# Minibinder variants against GreA

The target is transcription elongation factor GreA from unclassified Candidatus Saccharibacteria.

Target sequence: MQGSNNIYLTPTGFQNLKAKCNRLYKERIALGRELEAVKEPGRQVENHSYTVARNRALQIETHMEQINHTLQNAVLIKKPKQKHTVKHGSTVKLKNGHDIKQFTLAGSVEADPTNGYLSDQSPVGKQLLDARVGDTVYIGNGKVAAYTVLSIG

Starting minibinder: GKSVEELKKEVRELAKEIRKEQGIYSSDRVEEFLEKLDKNEDMSEEKKIKKLEELIETMKLMLP

Predicted structure:
């Protein structure tokens, strides 16, 4: 759902998306010249190479639209001054018995499980926002696990 | 237990579900992680399994 919800991004993430959009634009222009060159002989050019290039151009256009939507709705993450509640950019430790996990709360676009960046749109991420040390977050609607906020950094 | 290849398959399935839920920005990171894991000849199979299991647990926290 593409409502008016804020899309939280780090300043670096914002600049990276702008750079990616510019690279896609340049690729789109190059594909447009390639497609026009094939059309000039006056024949229908529905061979495999033309179809691949046309599909790539459509993918680029869709991707650029998604990036522009993200950039238009972006709210830049600032490092929180206070550490009493979880905010975007906060690093949290979660505990379930002896199992301790560490995450940083991020916007959905920058979510990255390999680096511990947890989406603010995930069920766990939604519960973490504004949480305090000692609060509990639940996985699988309580059917899988419960984690307690151990610390906020 | 599960093999490295079985765990990689599970990671890819979870990545597909996460992309559906949260967008496309993070998908290349998962494939980069898997590629680096494959290229690491100094890491034992047991250590690779452990790293994949830890990643799967983290990815499950990102889903409903």
């Amino acid at each position: 759902m593409q409502g008016s919800n804020n899309i939280y991004l780090t300043p670096t993430g914002f600049q990276n998306l702008k750079a990616k959009c510019n690279r896609l634009y340049k690729e789109r222009i190059a594909l447009g010249r390639e497609l026009e060159a094939v059309k000039e002989p006056g024949r229908q050019v529905e061979n495999h190479s033309y179809t691949v290039a046309r599909n790539r151009a459509l993918q680029i256009e869709t991707h650029m639209e998604q990036i522009n939507h993200t950039l238009q709705n972006a709210v830049l993450i600032k490092k929180p001054k206070q550490k009493h509640t979880v905010k975007h950019g906060s690093t949290v430790k979660l505990k379930n018995g002896h199992d301790i996990k560490q995450f940083t709360l991020a916007g959905s676009v920058e979510a990255d499980p390999t680096n511990g960046y947890l989406s603010d749109q995930s069920p766990v991420g939604k519960q973490l926002l504004d949480a305090r040390v000692g609060d509990t977050v639940y996985i699988g609607n309580g059917k899988v696990a419960a984690y307690t906020v151990l610390s906020i950094g | 237990g599960k093999s490295v290849e079985e765990l990689k398959k599970e990671v890819r399935e979870l990545a597909k579900e996460i992309r559906k839920e949260q967008g496309i920005y993070s998908s290349d990171r998962v494939e980069e992680f898997l590629e680096k894991l494959d290229k690491n000849e100094d890491m034992s199979e047991e250590k690779k399994i452990k790293k994949l299991e830890e990643l799967i647990e983290t990815m499950k926290l990102m889903l409903p």

All structures and binding effects here come from computation, not from measurement.

## The binder's second helix

Q: The binder's Y25 makes no steady contact with the target. Is Y25E predicted to damage the interface?

A: No, it likely benefits binding greatly, and this variant becomes the working design, the one that new changes are made in and compared with. E25 packs against the target's L17, K20 and V109, forms a salt bridge with K20 and hydrogen-bonds to H63. The binder's D28 also pairs with K20, and its R29 gains contacts with the target's E110 and V109 backbone. An acid beside a lysine and a histidine probably anchors this helix.

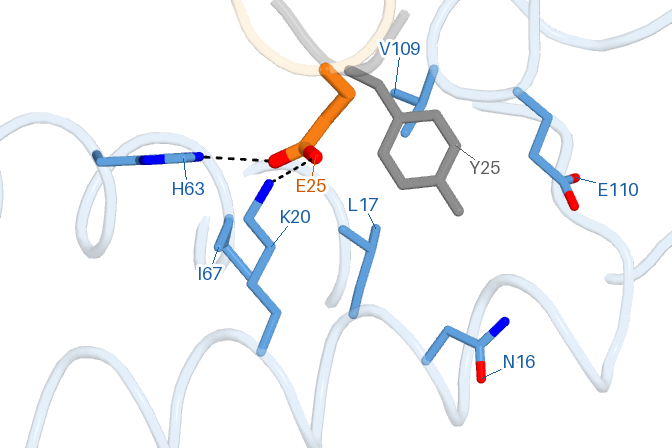
Y25E near the target's L17, K20, H63 and V109, with the old side chain gray, the new one orange and target residues blue. Dashes in these pictures mark polar contacts in a single prediction; the text follows the consensus of the predictions, so the two can differ.

Q: The binder's I24 rests against the target's H63 and Q66. Does I24F strengthen predicted binding?

A: Yes, and the change is kept. F24 lies against the target's Q59, T62 and H63, while its backbone hydrogen-bonds to Q66. The flat ring probably covers more of this target helix than isoleucine can.

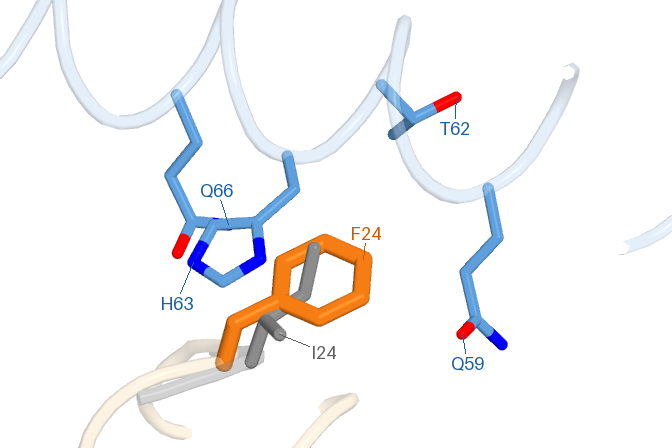
I24F beside the target's Q59, T62, H63 and Q66.

Q: The binder's F33 leans on the target's T114. Should an F33H variant bind better or worse than the working design?

A: Worse; predicted binding drops, so F33 stays. Histidine still meets T114, and the contacts offer no clear explanation. A smaller, more polar ring may simply pack less favorably here.

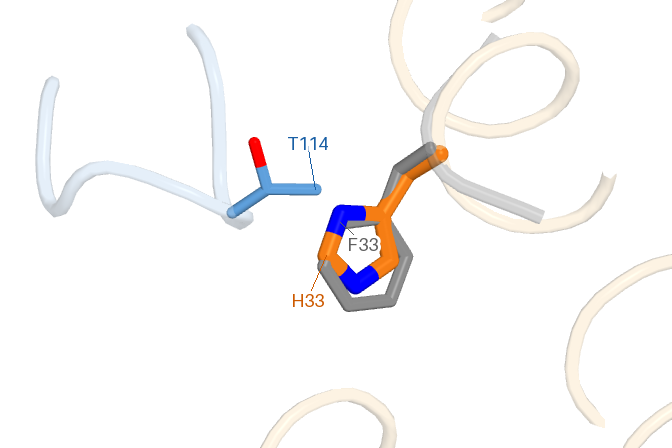
F33H next to the target's T114.

Q: The binder's E25 touches the target's L17, K20, H63 and V109. Is binding expected to get worse or better with E25R?

A: Much worse, most likely, and the variant is discarded. Arginine finds no steady partner, and the binder's F24 moves from the target's Q59, T62 and H63 to A111 and P113. Losing the acid and bringing a positive charge toward K20 probably unseats the helix.

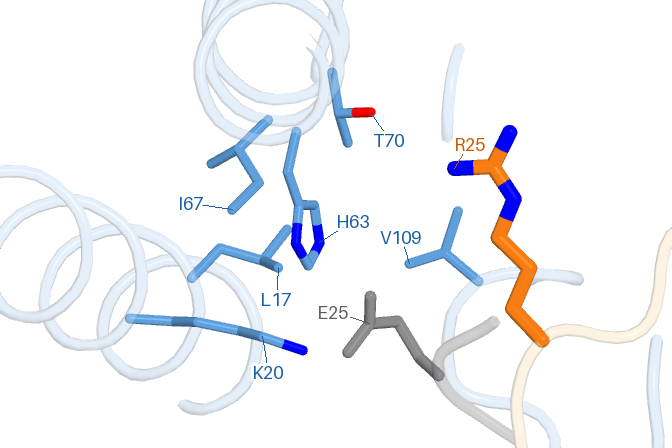
E25R with the target's L17, K20, H63 and V109.

## Contacts from the flanking helices and tail

Q: Q22, in the binder's first helix, hydrogen-bonds to the target's S119. Does Q22T make a better binder in the prediction?

A: No, a far worse one, so Q22 remains. Threonine holds no steady contact, and the binder's F24 again leaves the target's Q59, T62 and H63. Threonine is probably too short to reach S119, and its branching suits a helix poorly.

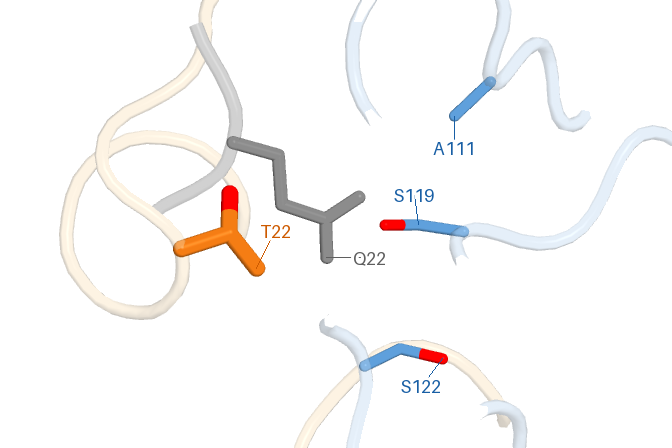
Q22T near the target's A111, S119 and S122.

Q: M62, in the binder's third helix, sits against the target's P113 and L118. Would you expect M62W to loosen the binder's hold?

A: Yes, the modelled hold loosens greatly, and M62 is retained. Tryptophan touches more of the target, adding A111, D112, S119 and S122, but the binder's F24 loses Q59, T62 and H63. The rigid bulk may tilt the binder, so local gains cost contacts elsewhere.

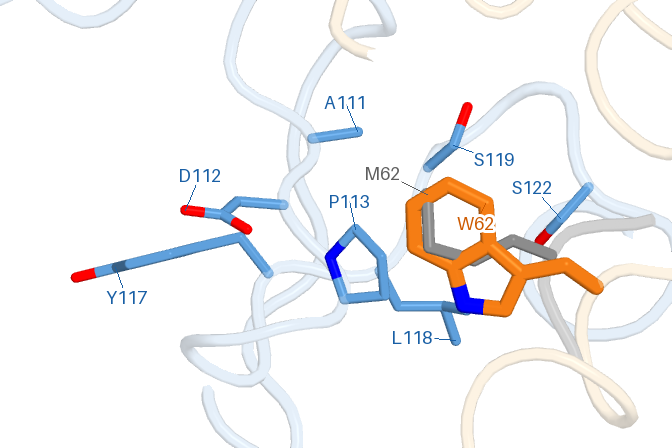
M62W among the target's A111, D112, P113, L118, S119 and S122.

Q: L63, in the binder's tail, only grazes the target's P123. Is L63V likely to damage the interface?

A: No, binding likely holds, and the working design stays as it is. Valine also just brushes P123, suggesting that this side chain contributes little either way.

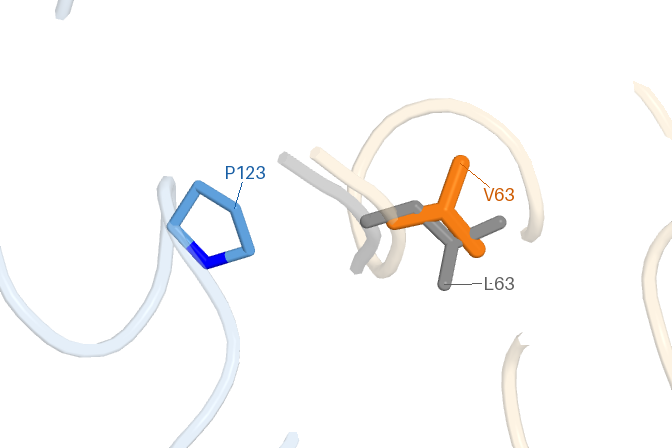
L63V near the target's P123.

Q: The binder's E57 packs on and forms a salt bridge with the target's K101, but also lies near its negatively charged D99. Does E57A strengthen computed binding?

A: No, it gets weaker, so E57 stays. Alanine makes no steady contact. The attraction to K101 apparently outweighs any repulsion from D99.

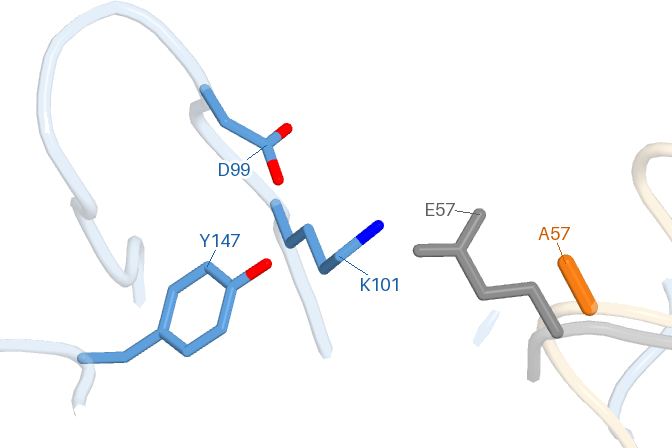
E57A with the target's D99, K101 and Y147.

Q: R19, in the binder's first helix, makes only glancing contact with the target's Q59. Should R19I bind better or worse than the working design?

A: Far worse in the prediction, and it is set aside. Isoleucine has no steady target contact, and the binder's F24 loses the target's Q59 and T62 and its hydrogen bond to Q66. R19's own contacts do not explain so large an effect; it may help position the neighboring helix.

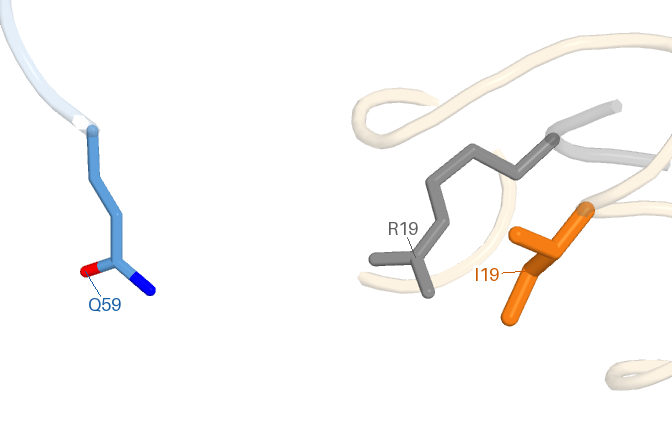
R19I near the target's Q59.

## Around the turn into the second helix

Q: The binder's S26 lies against the target's A111. Does predicted binding get worse or better with S26F?

A: Worse, so the change is not kept. The ring reaches the target's A111 and P113, while the binder's V30 loses its own contact with P113. Phenylalanine may be too large, displacing a neighbor that already fits.

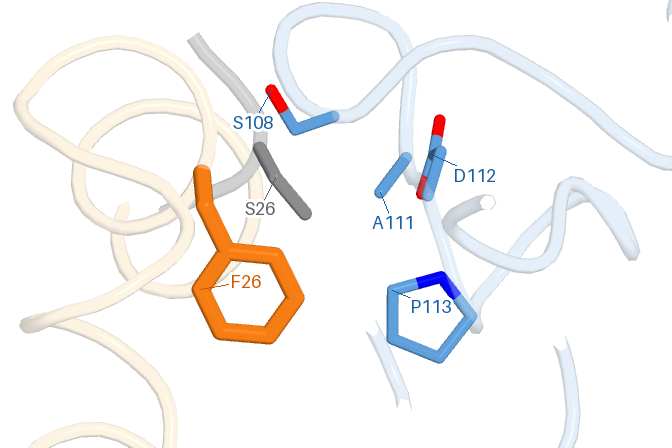
S26F beside the target's S108, A111, D112 and P113.

Q: The binder's E25 bonds to the target's K20 and H63 and packs on L17 and V109. Would E25D be expected to make a better binder?

A: No, a much worse one, and glutamate stays. Aspartate makes no steady contact, and the binder's F24 slips off the target's Q59 and T62. The charge is the same but the side chain is one carbon shorter, so reach appears to matter too.

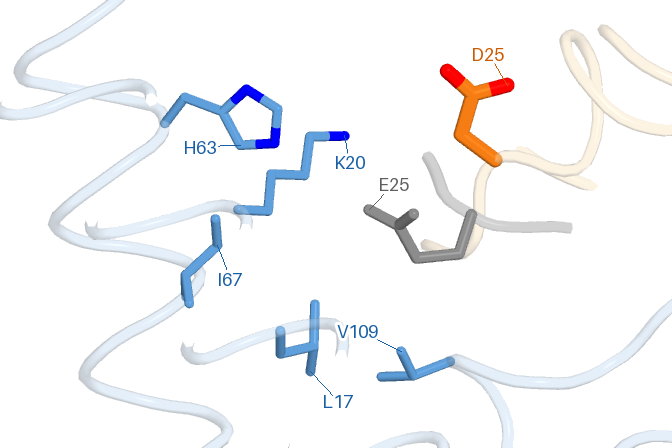
E25D with the target's L17, K20, H63 and V109.

Q: The binder's Q22 has its hydrogen bond to the target's S119. Would you expect Q22Y to loosen the hold?

A: No, it is predicted to tighten it, and this becomes the working design. Tyrosine spreads across the target's S108, S119, Q121 and S122, and the binder's S26 gains a hydrogen bond to the S108 backbone. A few packing contacts disappear elsewhere, but broad coverage of this polar patch seems worth more than the original bond.

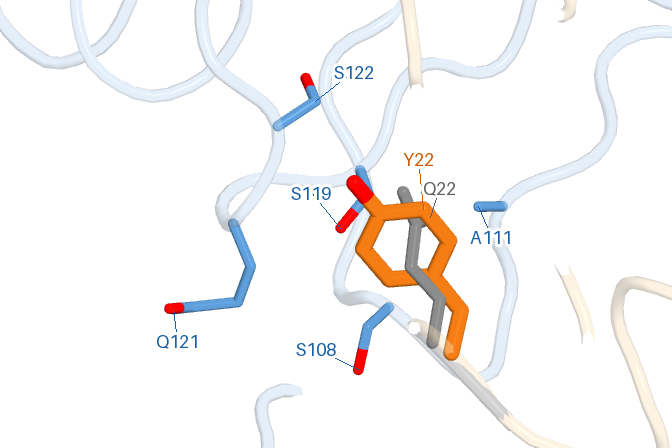
Q22Y against the target's S108, S119, Q121 and S122.

## Along the target's V109 to P123 stretch

Q: The binder's R29 hydrogen-bonds to the backbone of the target's V109 and A111 and packs on E110 and D112. Is R29W predicted to damage the interface?

A: Yes, binding likely suffers badly, so R29 stays. Tryptophan settles against the target's D112, P113 and T114 without either hydrogen bond. Arginine probably suits this acidic stretch because it combines positive charge with several donors for backbone oxygens.

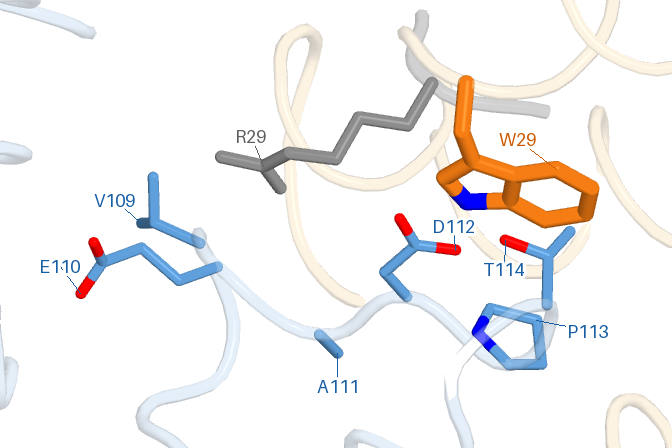
R29W along the target's V109 to T114.

Q: The binder's M62 contacts the target's P113 and L118. Does M62L strengthen modelled binding?

A: No, it weakens, and the variant is dropped. Leucine keeps both contacts and adds the target's A111, but the binder's Y22 loses Q121 and S122. Taken with the tryptophan variant, this suggests that the site favors methionine's slim, flexible chain.

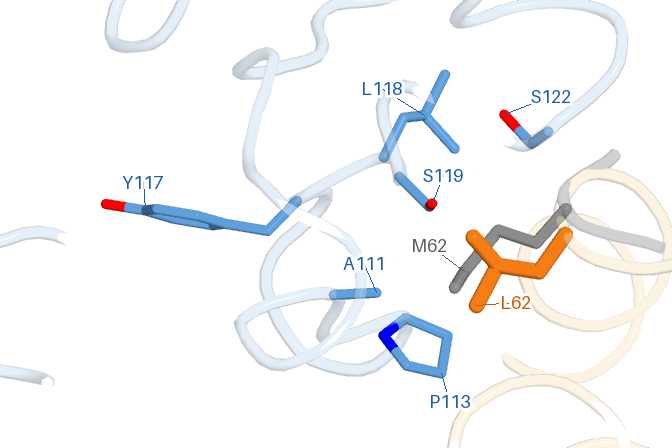
M62L among the target's A111, P113, L118 and S122.

Q: The binder's E25 packs on the target's L17 and V109 and bonds to K20 and H63. Should E25L bind better or worse than the working design?

A: Worse; predicted binding falls sharply, so E25 remains. Leucine has no steady contact, and the binder's F24 loses the target's Q59 and T62. A nonpolar side chain cannot supply the salt bridge or hydrogen bond that appear to fix the pose.

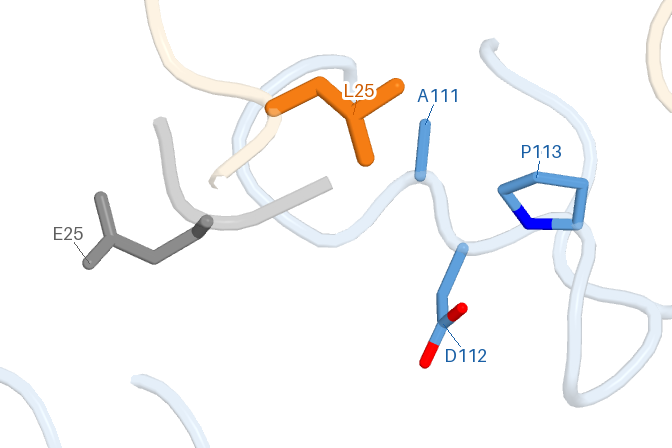
E25L, with the old binder laid onto the new pose, near the target's A111, D112 and P113.

Q: P64, at the binder's tip, scarcely meets the target's P123. Is binding expected to get worse or better with P64Y?

A: Most likely neither, and proline stays. Tyrosine only skims the target's P123 and G140, so its extra surface probably goes unused.

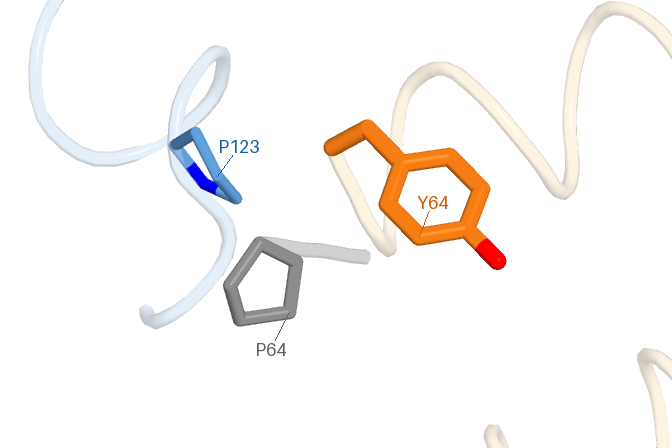
P64Y near the target's P123.

## The start of the second helix

Q: The binder's F24 lies on the target's Q59, T62, H63 and Q66. Does F24Y make a better binder in the prediction?

A: No, it is much the same, and F24 is kept. Tyrosine preserves all that packing and the backbone hydrogen bond to Q66. The ring seems to do the work, with the hydroxyl adding little.

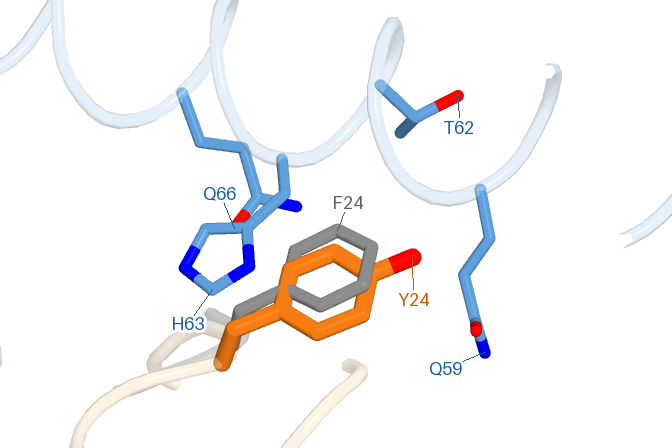
F24Y beside the target's Q59, T62, H63 and Q66.

Q: The binder's S26 now hydrogen-bonds to the backbone of the target's S108 and A111. Would you expect S26V to loosen the hold?

A: No, the computed hold tightens, and valine joins the working design. It trades those bonds for packing on the target's V109 and A111. The binder's E25 regains packing on K20, though its Y22 loses S108 and Q121. A compact nonpolar group probably fills this space without the crowding that phenylalanine seemed to cause.

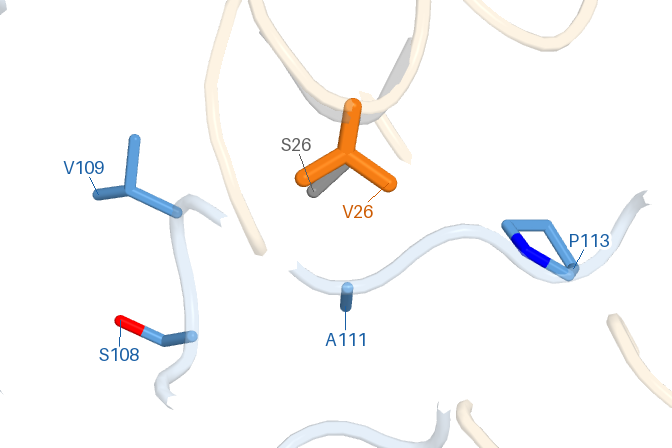
S26V with the target's S108, V109, A111 and P113.

Q: With V26 beside it, the binder's E25 touches the target's L17, K20, H63 and V109. Is E25L predicted to damage this interface?

A: Yes, binding likely suffers heavily, and the change is rejected. This time leucine packs on the target's L17 and K20, but the salt bridge and hydrogen bond are gone, and the binder's F24 again loses Q59 and T62. Packing alone apparently cannot replace glutamate's polar bonds.

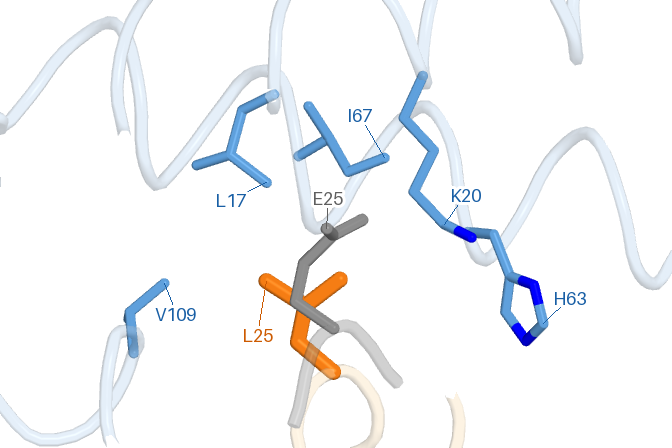
E25L with the target's L17, K20, H63 and V109.

## What the predictions favor

The best design carries Q22Y+I24F+Y25E+S26V. It is predicted to bind far better than the start, and its interface is modelled with confidence.

Final sequence: GKSVEELKKEVRELAKEIRKEYGFEVSDRVEEFLEKLDKNEDMSEEKKIKKLEELIETMKLMLP

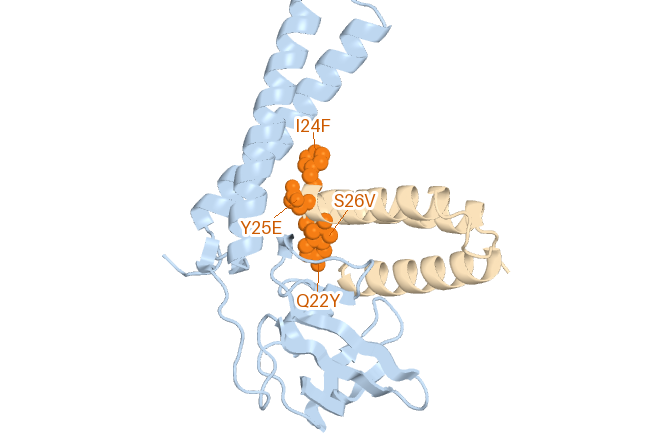
The whole final complex, with the target pale blue, the binder pale orange and side chains that differ from the start as orange spheres.

Above all, the predictions favor glutamate at binder position 25, with the charge and length to engage the target's K20 and H63, supported by the binder's D28. Around it they favor an aromatic ring at 24 for the target's Q59 to Q66 helix face, tyrosine at 22 over S119, a compact valine at 26 against V109 and A111, and arginine at 29 for the backbone of those same two residues.

The target's P113 and T114 are covered by the binder's V30, F33, L55, T58 and M59, and its F103 and I139 by the binder's L61. The predictions prefer phenylalanine at 33, an acid at 57 facing the target's K101, and flexible methionine at 62. R19 is worth keeping despite its slight contact, while the tail changes at 63 and 64 make little difference.

They disfavor shortening, neutralizing or reversing the acid at 25, putting threonine at 22, and forcing large rings into 26, 29 or 62. The largest predicted losses share one feature: the binder's F24 loses some or all of its grip on the target's helix, even when the change lies far away in sequence.